A lysine on a helix, held by salt bridges and a hydrogen bond to the binder's backbone, was the most distinctive residue of the site. The target was the bacterial putative mRNA interferase YoeB, and the binder was a nanobody. All structures and outcomes were computational predictions, and none was tested experimentally.

Target sequence: MEIVLLEQARRDRDYWKRTGNKQIMRRISALLADIVEHPFTGIGKPEPLKGPLQGKWSRRIDKEHRLVYSVANGMIYVYVFSLRFHYAR

Starting nanobody: QVQLVESGGGLVQPGGSLRLSCAASGFTFGDLVINWVRQPPGKGLEWVSGIYILLDFITYADSVEGRFTIIRDNDKKMVYLQMTSLKTEDTAVYYCARYVSRGGRLELGHEGQGTQVTVSS

The predicted pose of the binder on its target:
């Protein structure tokens, strides 16, 4: 399983890195490590998303932030690491 | 199959410096989350620092921040822990570790024997 960061996820990565928020950065790292081992189960309450996000999954970073990803062809595509993701409503 | 092997420990005086190495082997070095943990004499494991290589997320425990630096070499598949301003409290066996899934929980696991760092006059 390989991780691919899409454009918004790369911007979110840079945001979190700039904040220096250890708790969030460690949480994101742990979630991605877990997703690689078992994409659909594990920590962060994995949930399939609906509507326009159908086919994607989320994991909870914290109360306000989500990690959104999809799994295809041995790859894990990461879309966002934050609440700036507007499609979940 | 990902394996992590640490090395580079030794005896140093307080205020000294030492660089530990973590050799990673396996399929995808960039997807690794590598952590340094340590076990002081008579104590349990203590998290020191971590890097997620793909994200370039680097974090440090408060007790070592400003003194320890993670350095990576993607070509050699190596992660280093550069330690400076060493204190006697830093005396421990150091391990590089990765997340492993055990019983539905994600845990830090180390595979190497560890490398001894002793800070003493």
């Amino acid at each position: 399983m390989e991780i691919v960061l899409l454009e918004q996820a790369r911007r979110d990565r840079d945001y979190w890195k700039r904040t220096g928020n250890k708790q969030i950065m460690r949480r994101i790292s742990a979630l991605l490590a877990d997703i690689v081992e078992h994409p659909f189960t594990g920590i962060g309450k994995p949930e399939p998303l609906k509507g326009p996000l159908q086919g994607k999954w989320s994991r909870r970073i914290d109360k306000e932030h989500r990690l959104v990803y999809s799994v295809a062809n041995g790859m894990i595509y990461v879309y966002v690491f934050s609440l700036r993701f507007h499609y979940a409503r | 199959q990902v394996q992590l092997v640490e090395s580079g420990g030794g005896l140093v005086q307080p205020g000294g410096s030492l660089r530990l190495s973590c050799a990673a082997s396996g399929f995808t070095f960039g997807d690794l989350v590598i952590n340094w943990v340590r076990q002081p004499p008579g104590k349990g494991l203590e998290w020191v620092s971590g890097i997620y290589i793909l994200l370039d997320f680097i974090t440090y425990a408060d007790s070592v921040e400003g003194r320890f630096t993670i350095i990576r070499d993607n070509d050699k598949k190596m992660v280093y822990l550069q330690m400076t301003s060493l204190k006697t409290e830093d005396t421990a066996v150091y391990y590089c570790a990765r997340y492993v899934s055990r019983g539905g929980r994600l845990e830090l696991g180390h595979e190497g024997q560890g490398t001894q760092v002793t800070v003493s006059s």

Residues were numbered sequentially along each chain, without an antibody numbering scheme. Each variant was made from the current lead, initially the starting nanobody, and compared with it.

## Variant 1: Tyr52Thr and Leu55Ile

Binder Tyr52 lay against target Ser29 and Leu32, and binder Leu55 against target Leu5, Arg13, Leu32 and Phe81. With Tyr52Thr and Leu55Ile, the nanobody was predicted to bind far less avidly. No reliable complex emerged. The β-branched replacements may have fitted poorly around target Leu32, although their effects could not be separated.

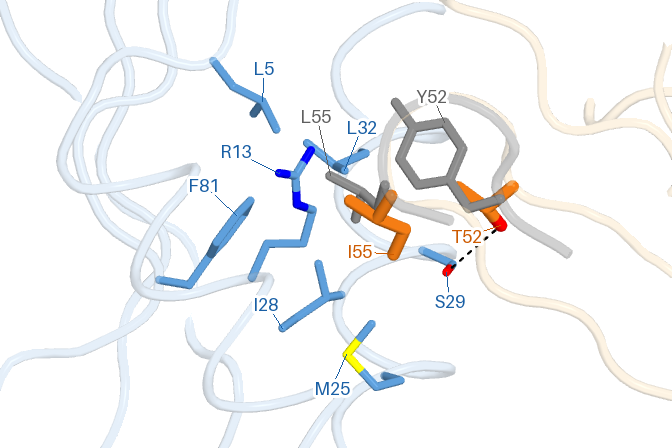
Tyr52Thr and Leu55Ile near target Leu5, Ser29, Leu32 and Phe81, with old side chains gray, new ones orange and target residues blue. These views use one predicted model apiece and draw its polar contacts as dashes; the description keeps to bonds found in a majority of the models.

## Variant 2: Gly30Arg

Binder Gly30 had no persistent contact with the target. Once Gly30Arg was made, the nanobody was expected to grip more tightly, and this variant became the current lead. The arginine formed a salt bridge with target Glu2 and a hydrogen bond to the backbone of Ile3, probably anchoring the binder to that strand.

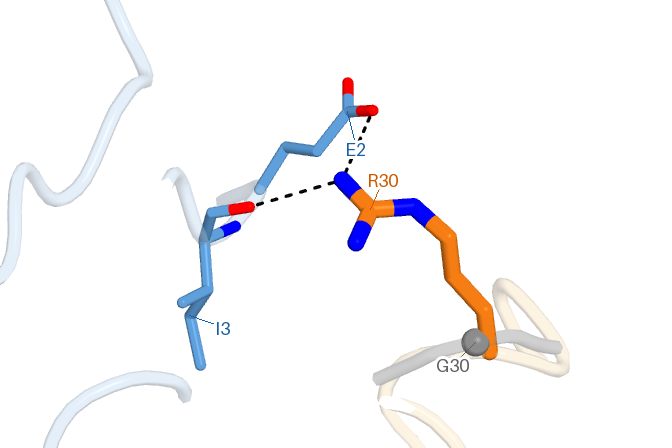
Gly30Arg beside target Glu2 and Ile3.

## Variant 3: Val33Ala and Gly109Val

Binder Val33 touched target Ser29, whereas binder Gly109 had no regular partner. For Val33Ala with Gly109Val, the computed result was a large loss of binding relative to the current lead. The nanobody could not be placed with confidence. Valine may have strained a backbone suited to glycine, but neither substitution was tested alone.

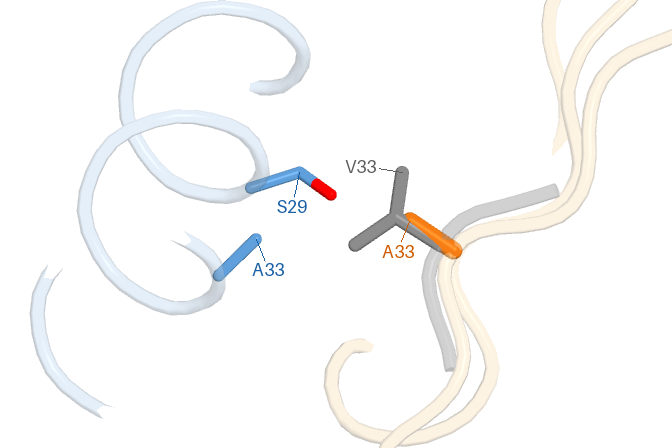
Val33Ala beside target Ser29 and Ala33.

## Variant 4: Leu54Val

Binder Leu54 rested on target Ile3. With Leu54Val, the nanobody was predicted to bind less avidly. The valine only grazed target Arg13, which suggested that it was too short to keep the hydrophobic contact with Ile3.

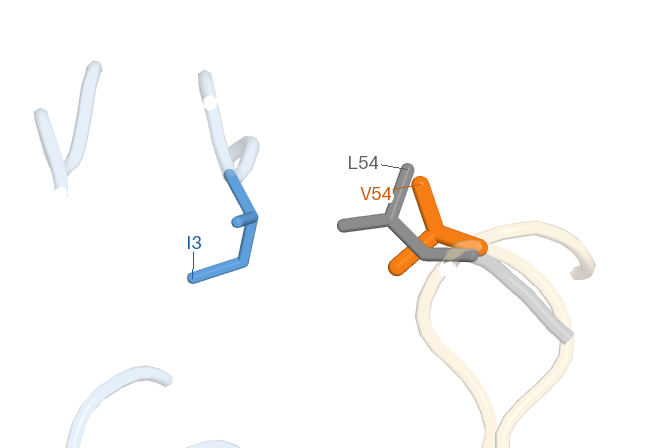
Leu54Val beside target Ile3.

## Variant 5: Tyr52Ser

Tyr52Ser removed the binder ring that covered target Ser29 and Leu32. The modelled grip was much looser than that of the current lead. No dependable binding arrangement was found, probably because a small polar side chain could not replace the ring's packing against the helix.

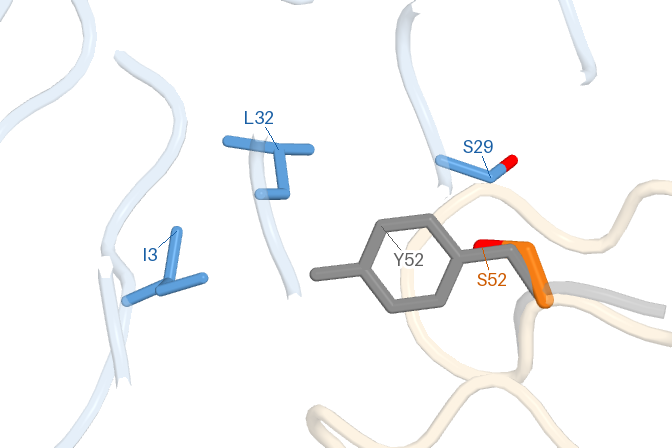
Tyr52Ser near target Ile3, Ser29 and Leu32.

## Variant 6: Leu55Glu

In the current lead, binder Leu55 contacted target Leu5, Arg13 and Leu32. Binding was computed for Leu55Glu, and the result was a large loss. The complex was poorly defined. Burying a carboxylate among leucines probably cost more than pairing with the arginine could repay.

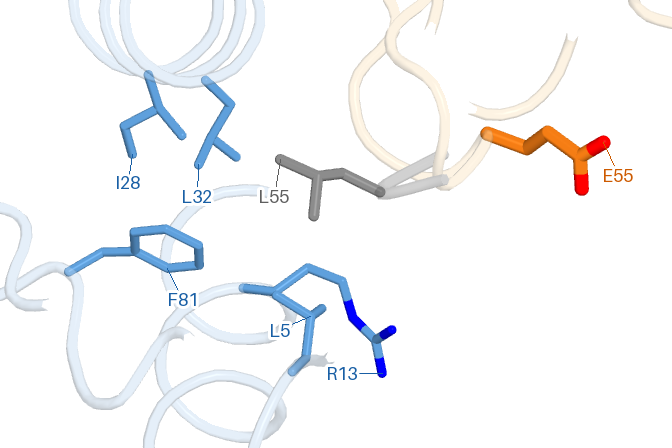
Leu55Glu, laid onto the earlier design's pose, among target Leu5, Arg13, Leu32 and Phe81.

## Variant 7: Phe57Val and Ser101Lys

Binder Phe57 nestled among target Arg13, Lys17, Met25 and Ile28, while binder Ser101 brushed target Asp34 and His38. With Phe57Val and Ser101Lys, far weaker binding was predicted. No convincing placement remained. Lost aromatic packing, poor accommodation of the long lysine, or both could have been responsible.

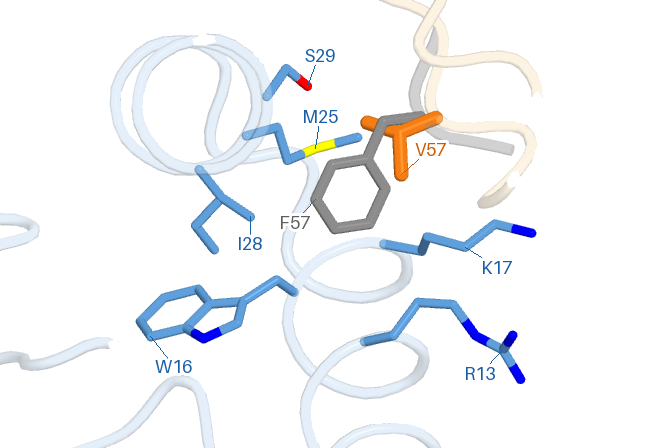
Phe57Val, laid onto the earlier design's pose, among target Arg13, Lys17, Met25 and Ile28.

## Variant 8: Ser101Tyr

Binder Ser101 made only marginal contact with target Asp34 and His38. Once Ser101Tyr was made, the nanobody was expected to hold the target much more loosely. Its position became uncertain, suggesting that this edge of the interface had little room for a ring.

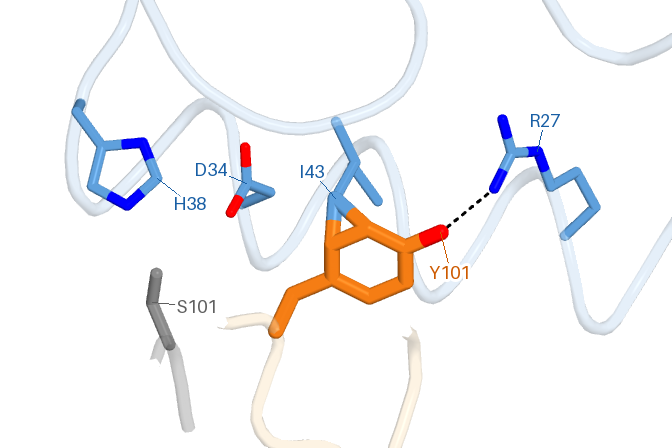
Ser101Tyr near target Asp34, His38 and Ile43.

## Variant 9: Tyr99Ala and Ser101Thr

Binder Tyr99 covered target Ala30 and Ala33, and binder Ser101 skimmed target Asp34 and His38. For Tyr99Ala with Ser101Thr, computed binding fell far below that of the current lead. No trustworthy interface was obtained. Removing the ring plausibly uncovered the flat alanine patch, although the threonine may also have contributed.

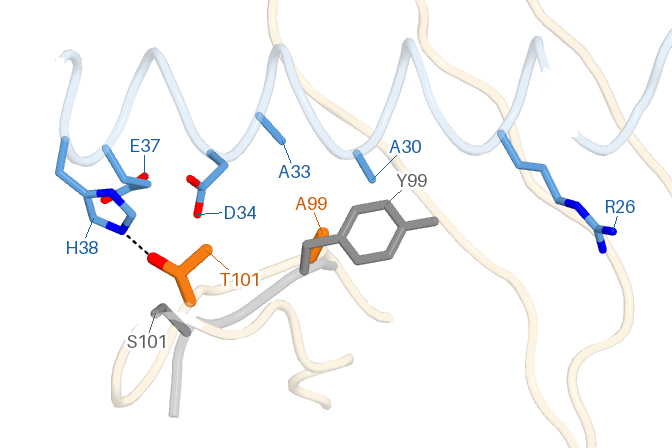
Tyr99Ala and Ser101Thr near target Ala30, Ala33, Asp34 and His38.

## Variant 10: Val33Ala and Leu106Ile

Binder Val33 met target Ser29, and binder Leu106 lay against target Ala30, Asp34 and Ile43. With Val33Ala and Leu106Ile, the nanobody was predicted to bind more avidly, and both substitutions were carried forward.

In the binder, Ile106 kept the leucine's partners, Ala33 had no lasting contact, and Tyr99 now reached target Ser29. Subtle repacking may have helped, but neither substitution could be credited alone. Tolerance of Val33Ala here pointed to Gly109Val, or that particular pairing, as the likely problem in variant 3.

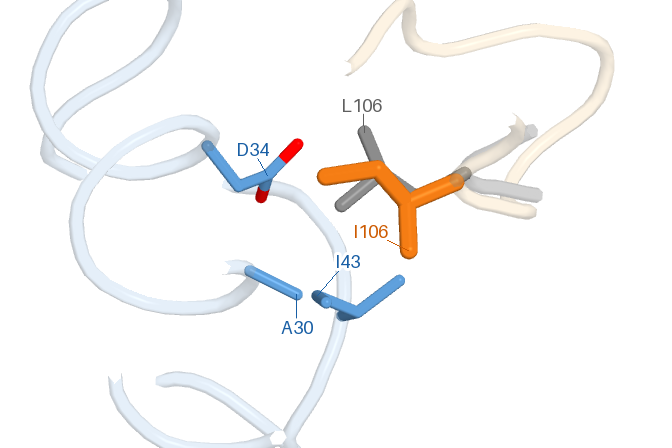
Leu106Ile beside target Ala30, Asp34 and Ile43.

## Variant 11: Asp56Glu

Binder Asp56 lay against target Lys17 and formed a salt bridge with it. After Asp56Glu, the predicted grip was far looser than that of the current lead. No well-defined complex resulted. Because the charge was unchanged, the extra methylene probably upset the local geometry.

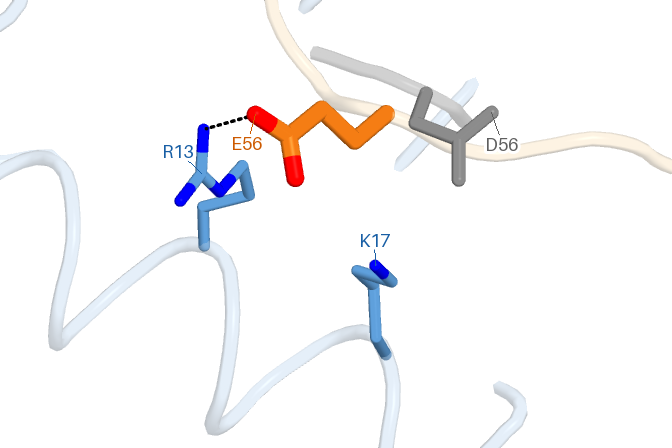
Asp56Glu beside target Arg13 and Lys17.

## Variant 12: Leu54Gln and Thr59His

Binder Leu54 touched target Ile3 and Leu5, and binder Thr59 fitted against target Lys22, Met25 and Arg26. Modelling Leu54Gln with Thr59His gave a large loss of binding. New contacts could not be assigned reliably. Glutamine may have suited the hydrophobic strand poorly, or histidine may have crowded the helix.

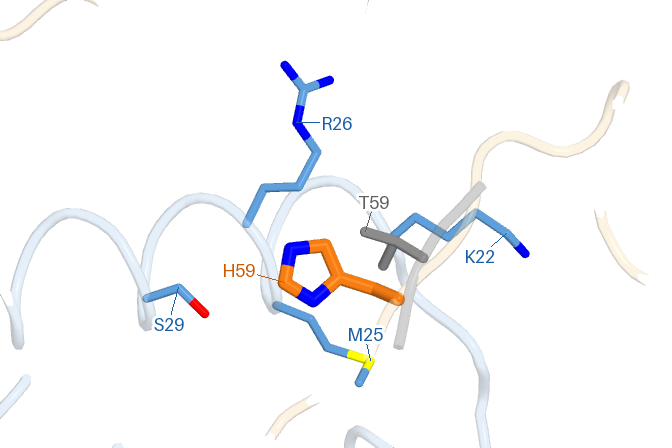
Thr59His near target Lys22, Met25 and Arg26.

## Variant 13: Tyr52Asn

The ring of binder Tyr52 still sat on target Ser29 and Leu32. With Tyr52Asn, the nanobody was expected to bind much less avidly. Asparagine formed a hydrogen bond to target Ser29 but did not reach Leu32. Elsewhere, binder Arg30 lost its hydrogen bond to target Ile3, and binder Asp56 and Thr59 lost packing against target Lys17 and Arg26, respectively. The ring therefore seemed to help seat the whole interface.

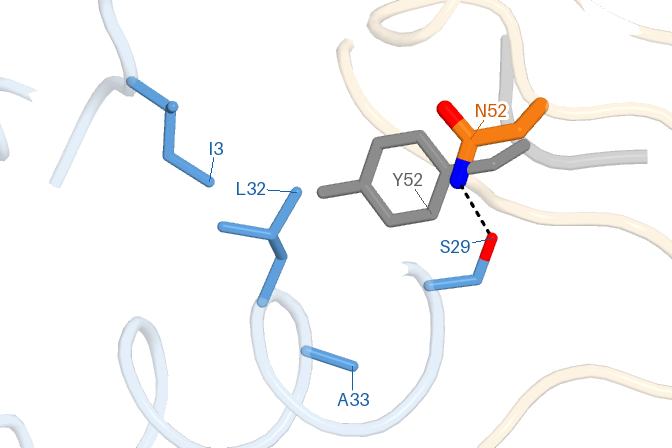
Tyr52Asn near target Ser29 and Leu32.

## Variant 14: Arg30Gly

Binder Arg30 engaged target Glu2 through packing and a salt bridge, and the backbone of Ile3 through a hydrogen bond. Once Arg30Gly restored the starting residue, the modelled grip was far looser. No settled complex was found, consistent with an anchoring role for arginine. The lost contacts did not fully explain the severity, since the starting nanobody had formed a modelled interface with glycine here.

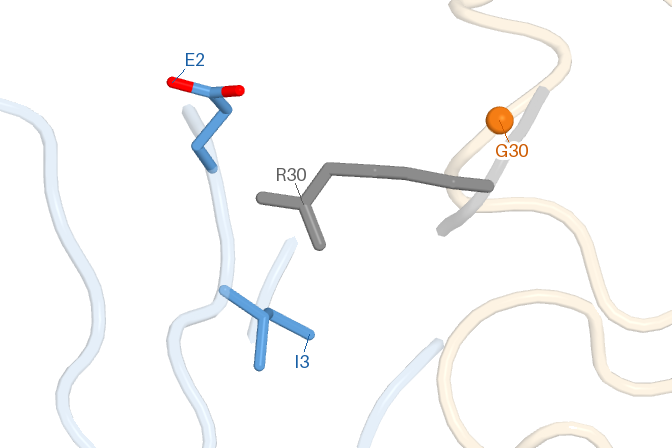
Arg30Gly beside target Glu2 and Ile3.

## Variant 15: Tyr52Trp and Ile58Leu

Binder Tyr52 contacted target Ser29 and Leu32, while binder Ile58 scarcely reached target Met25. For Tyr52Trp with Ile58Leu, the computed result was a large loss relative to the current lead. The binding orientation was unresolved. Tryptophan may have been too bulky for the tyrosine's space, although an effect of Ile58Leu could not be excluded.

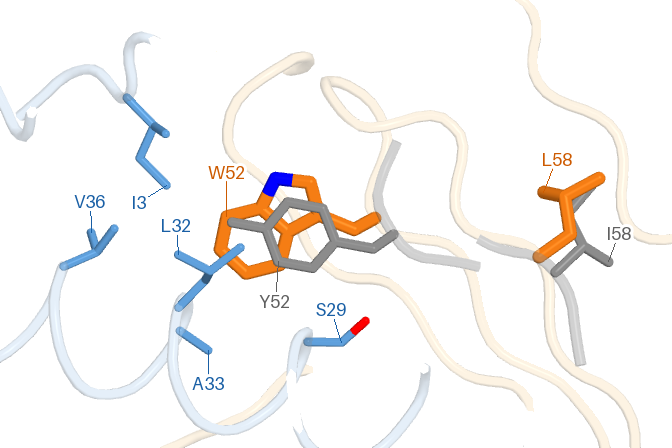
Tyr52Trp and Ile58Leu with target Ile3, Ser29, Leu32, Ala33 and Val36.

## Variant 16: Tyr99Phe

In the current lead, binder Tyr99 spanned target Ser29, Ala30 and Ala33. With Tyr99Phe, the nanobody was predicted to bind far less avidly. Phenylalanine retained target Ser29 and Ala30 but lost Ala33. Binder Tyr52 exchanged target Leu32 for Arg26, binder Leu55 exchanged target Leu5 for Met25 and Ile28, and binder Arg30 lost its hydrogen bond to target Ile3. The hydroxyl may thus have helped align the nanobody, although no hydrogen bond from it to the target was identified.

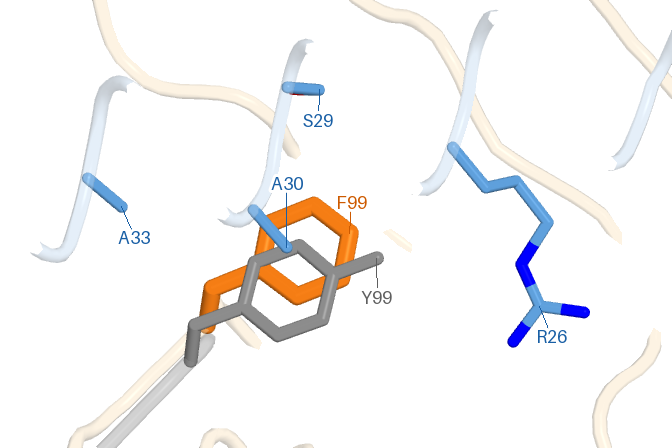
Tyr99Phe near target Ser29, Ala30 and Ala33.

## Variant 17: Asp31Asn

Binder Asp31 made only glancing contact with target Met1, Glu2 and Ile3. Binding was computed for Asp31Asn, and the result was a gain over the current lead, so the substitution was kept. Asparagine formed a hydrogen bond to the backbone of target Met1 and packed against Ile3. Binder Tyr52 gained target Ala33, while binder Tyr99 left target Ser29. The neutral amide probably helped by supplying a hydrogen bond donor and removing a negative charge near target Glu2.

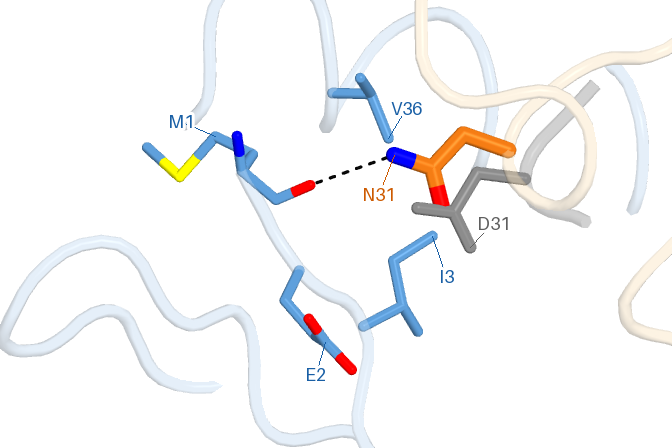
Asp31Asn beside target Met1, Glu2 and Ile3.

## The resulting design and the target's preferences

Variant 17 was the best design overall, carrying Gly30Arg, Asp31Asn, Val33Ala and Leu106Ile. Its predicted binding ranked far above that of the starting nanobody, and its interface was modelled with confidence.

Its sequence: QVQLVESGGGLVQPGGSLRLSCAASGFTFRNLAINWVRQPPGKGLEWVSGIYILLDFITYADSVEGRFTIIRDNDKKMVYLQMTSLKTEDTAVYYCARYVSRGGRIELGHEGQGTQVTVSS

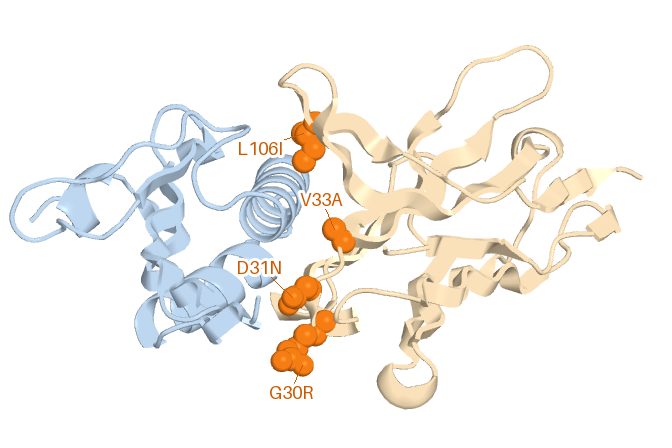
The whole final complex, with the target pale blue, the binder pale orange and side chains that differ from the start as orange spheres.

The predictions favored a closely fitted hydrophobic center. Binder Tyr52 and Leu55 met around target Leu32, binder Leu54 reached target Ile3, and binder Tyr99, with its hydroxyl intact, covered target Ala30 and Ala33. Binder Phe57, Thr59 and Ile106 extended this surface, although those positions were changed only in pairs.

At the edges, the predictions favored polar groups of suitable reach: arginine at binder position 30 for target Glu2, asparagine at 31 for the backbone of target Met1, and aspartate at 56 for target Lys17. Binder Tyr60, Asp62 and Glu65 held the distinctive lysine, target Lys22, and binder Trp47 lay against target Arg26, but these binder residues were never varied.

The predictions disfavored small polar residues at binder position 52, a shorter side chain at 54, a negative charge at 55, a ring at 101 and a return to glycine at 30. Even the conservative Asp56Glu and Tyr99Phe carried large predicted costs, so chemical similarity alone was a poor guide at this site.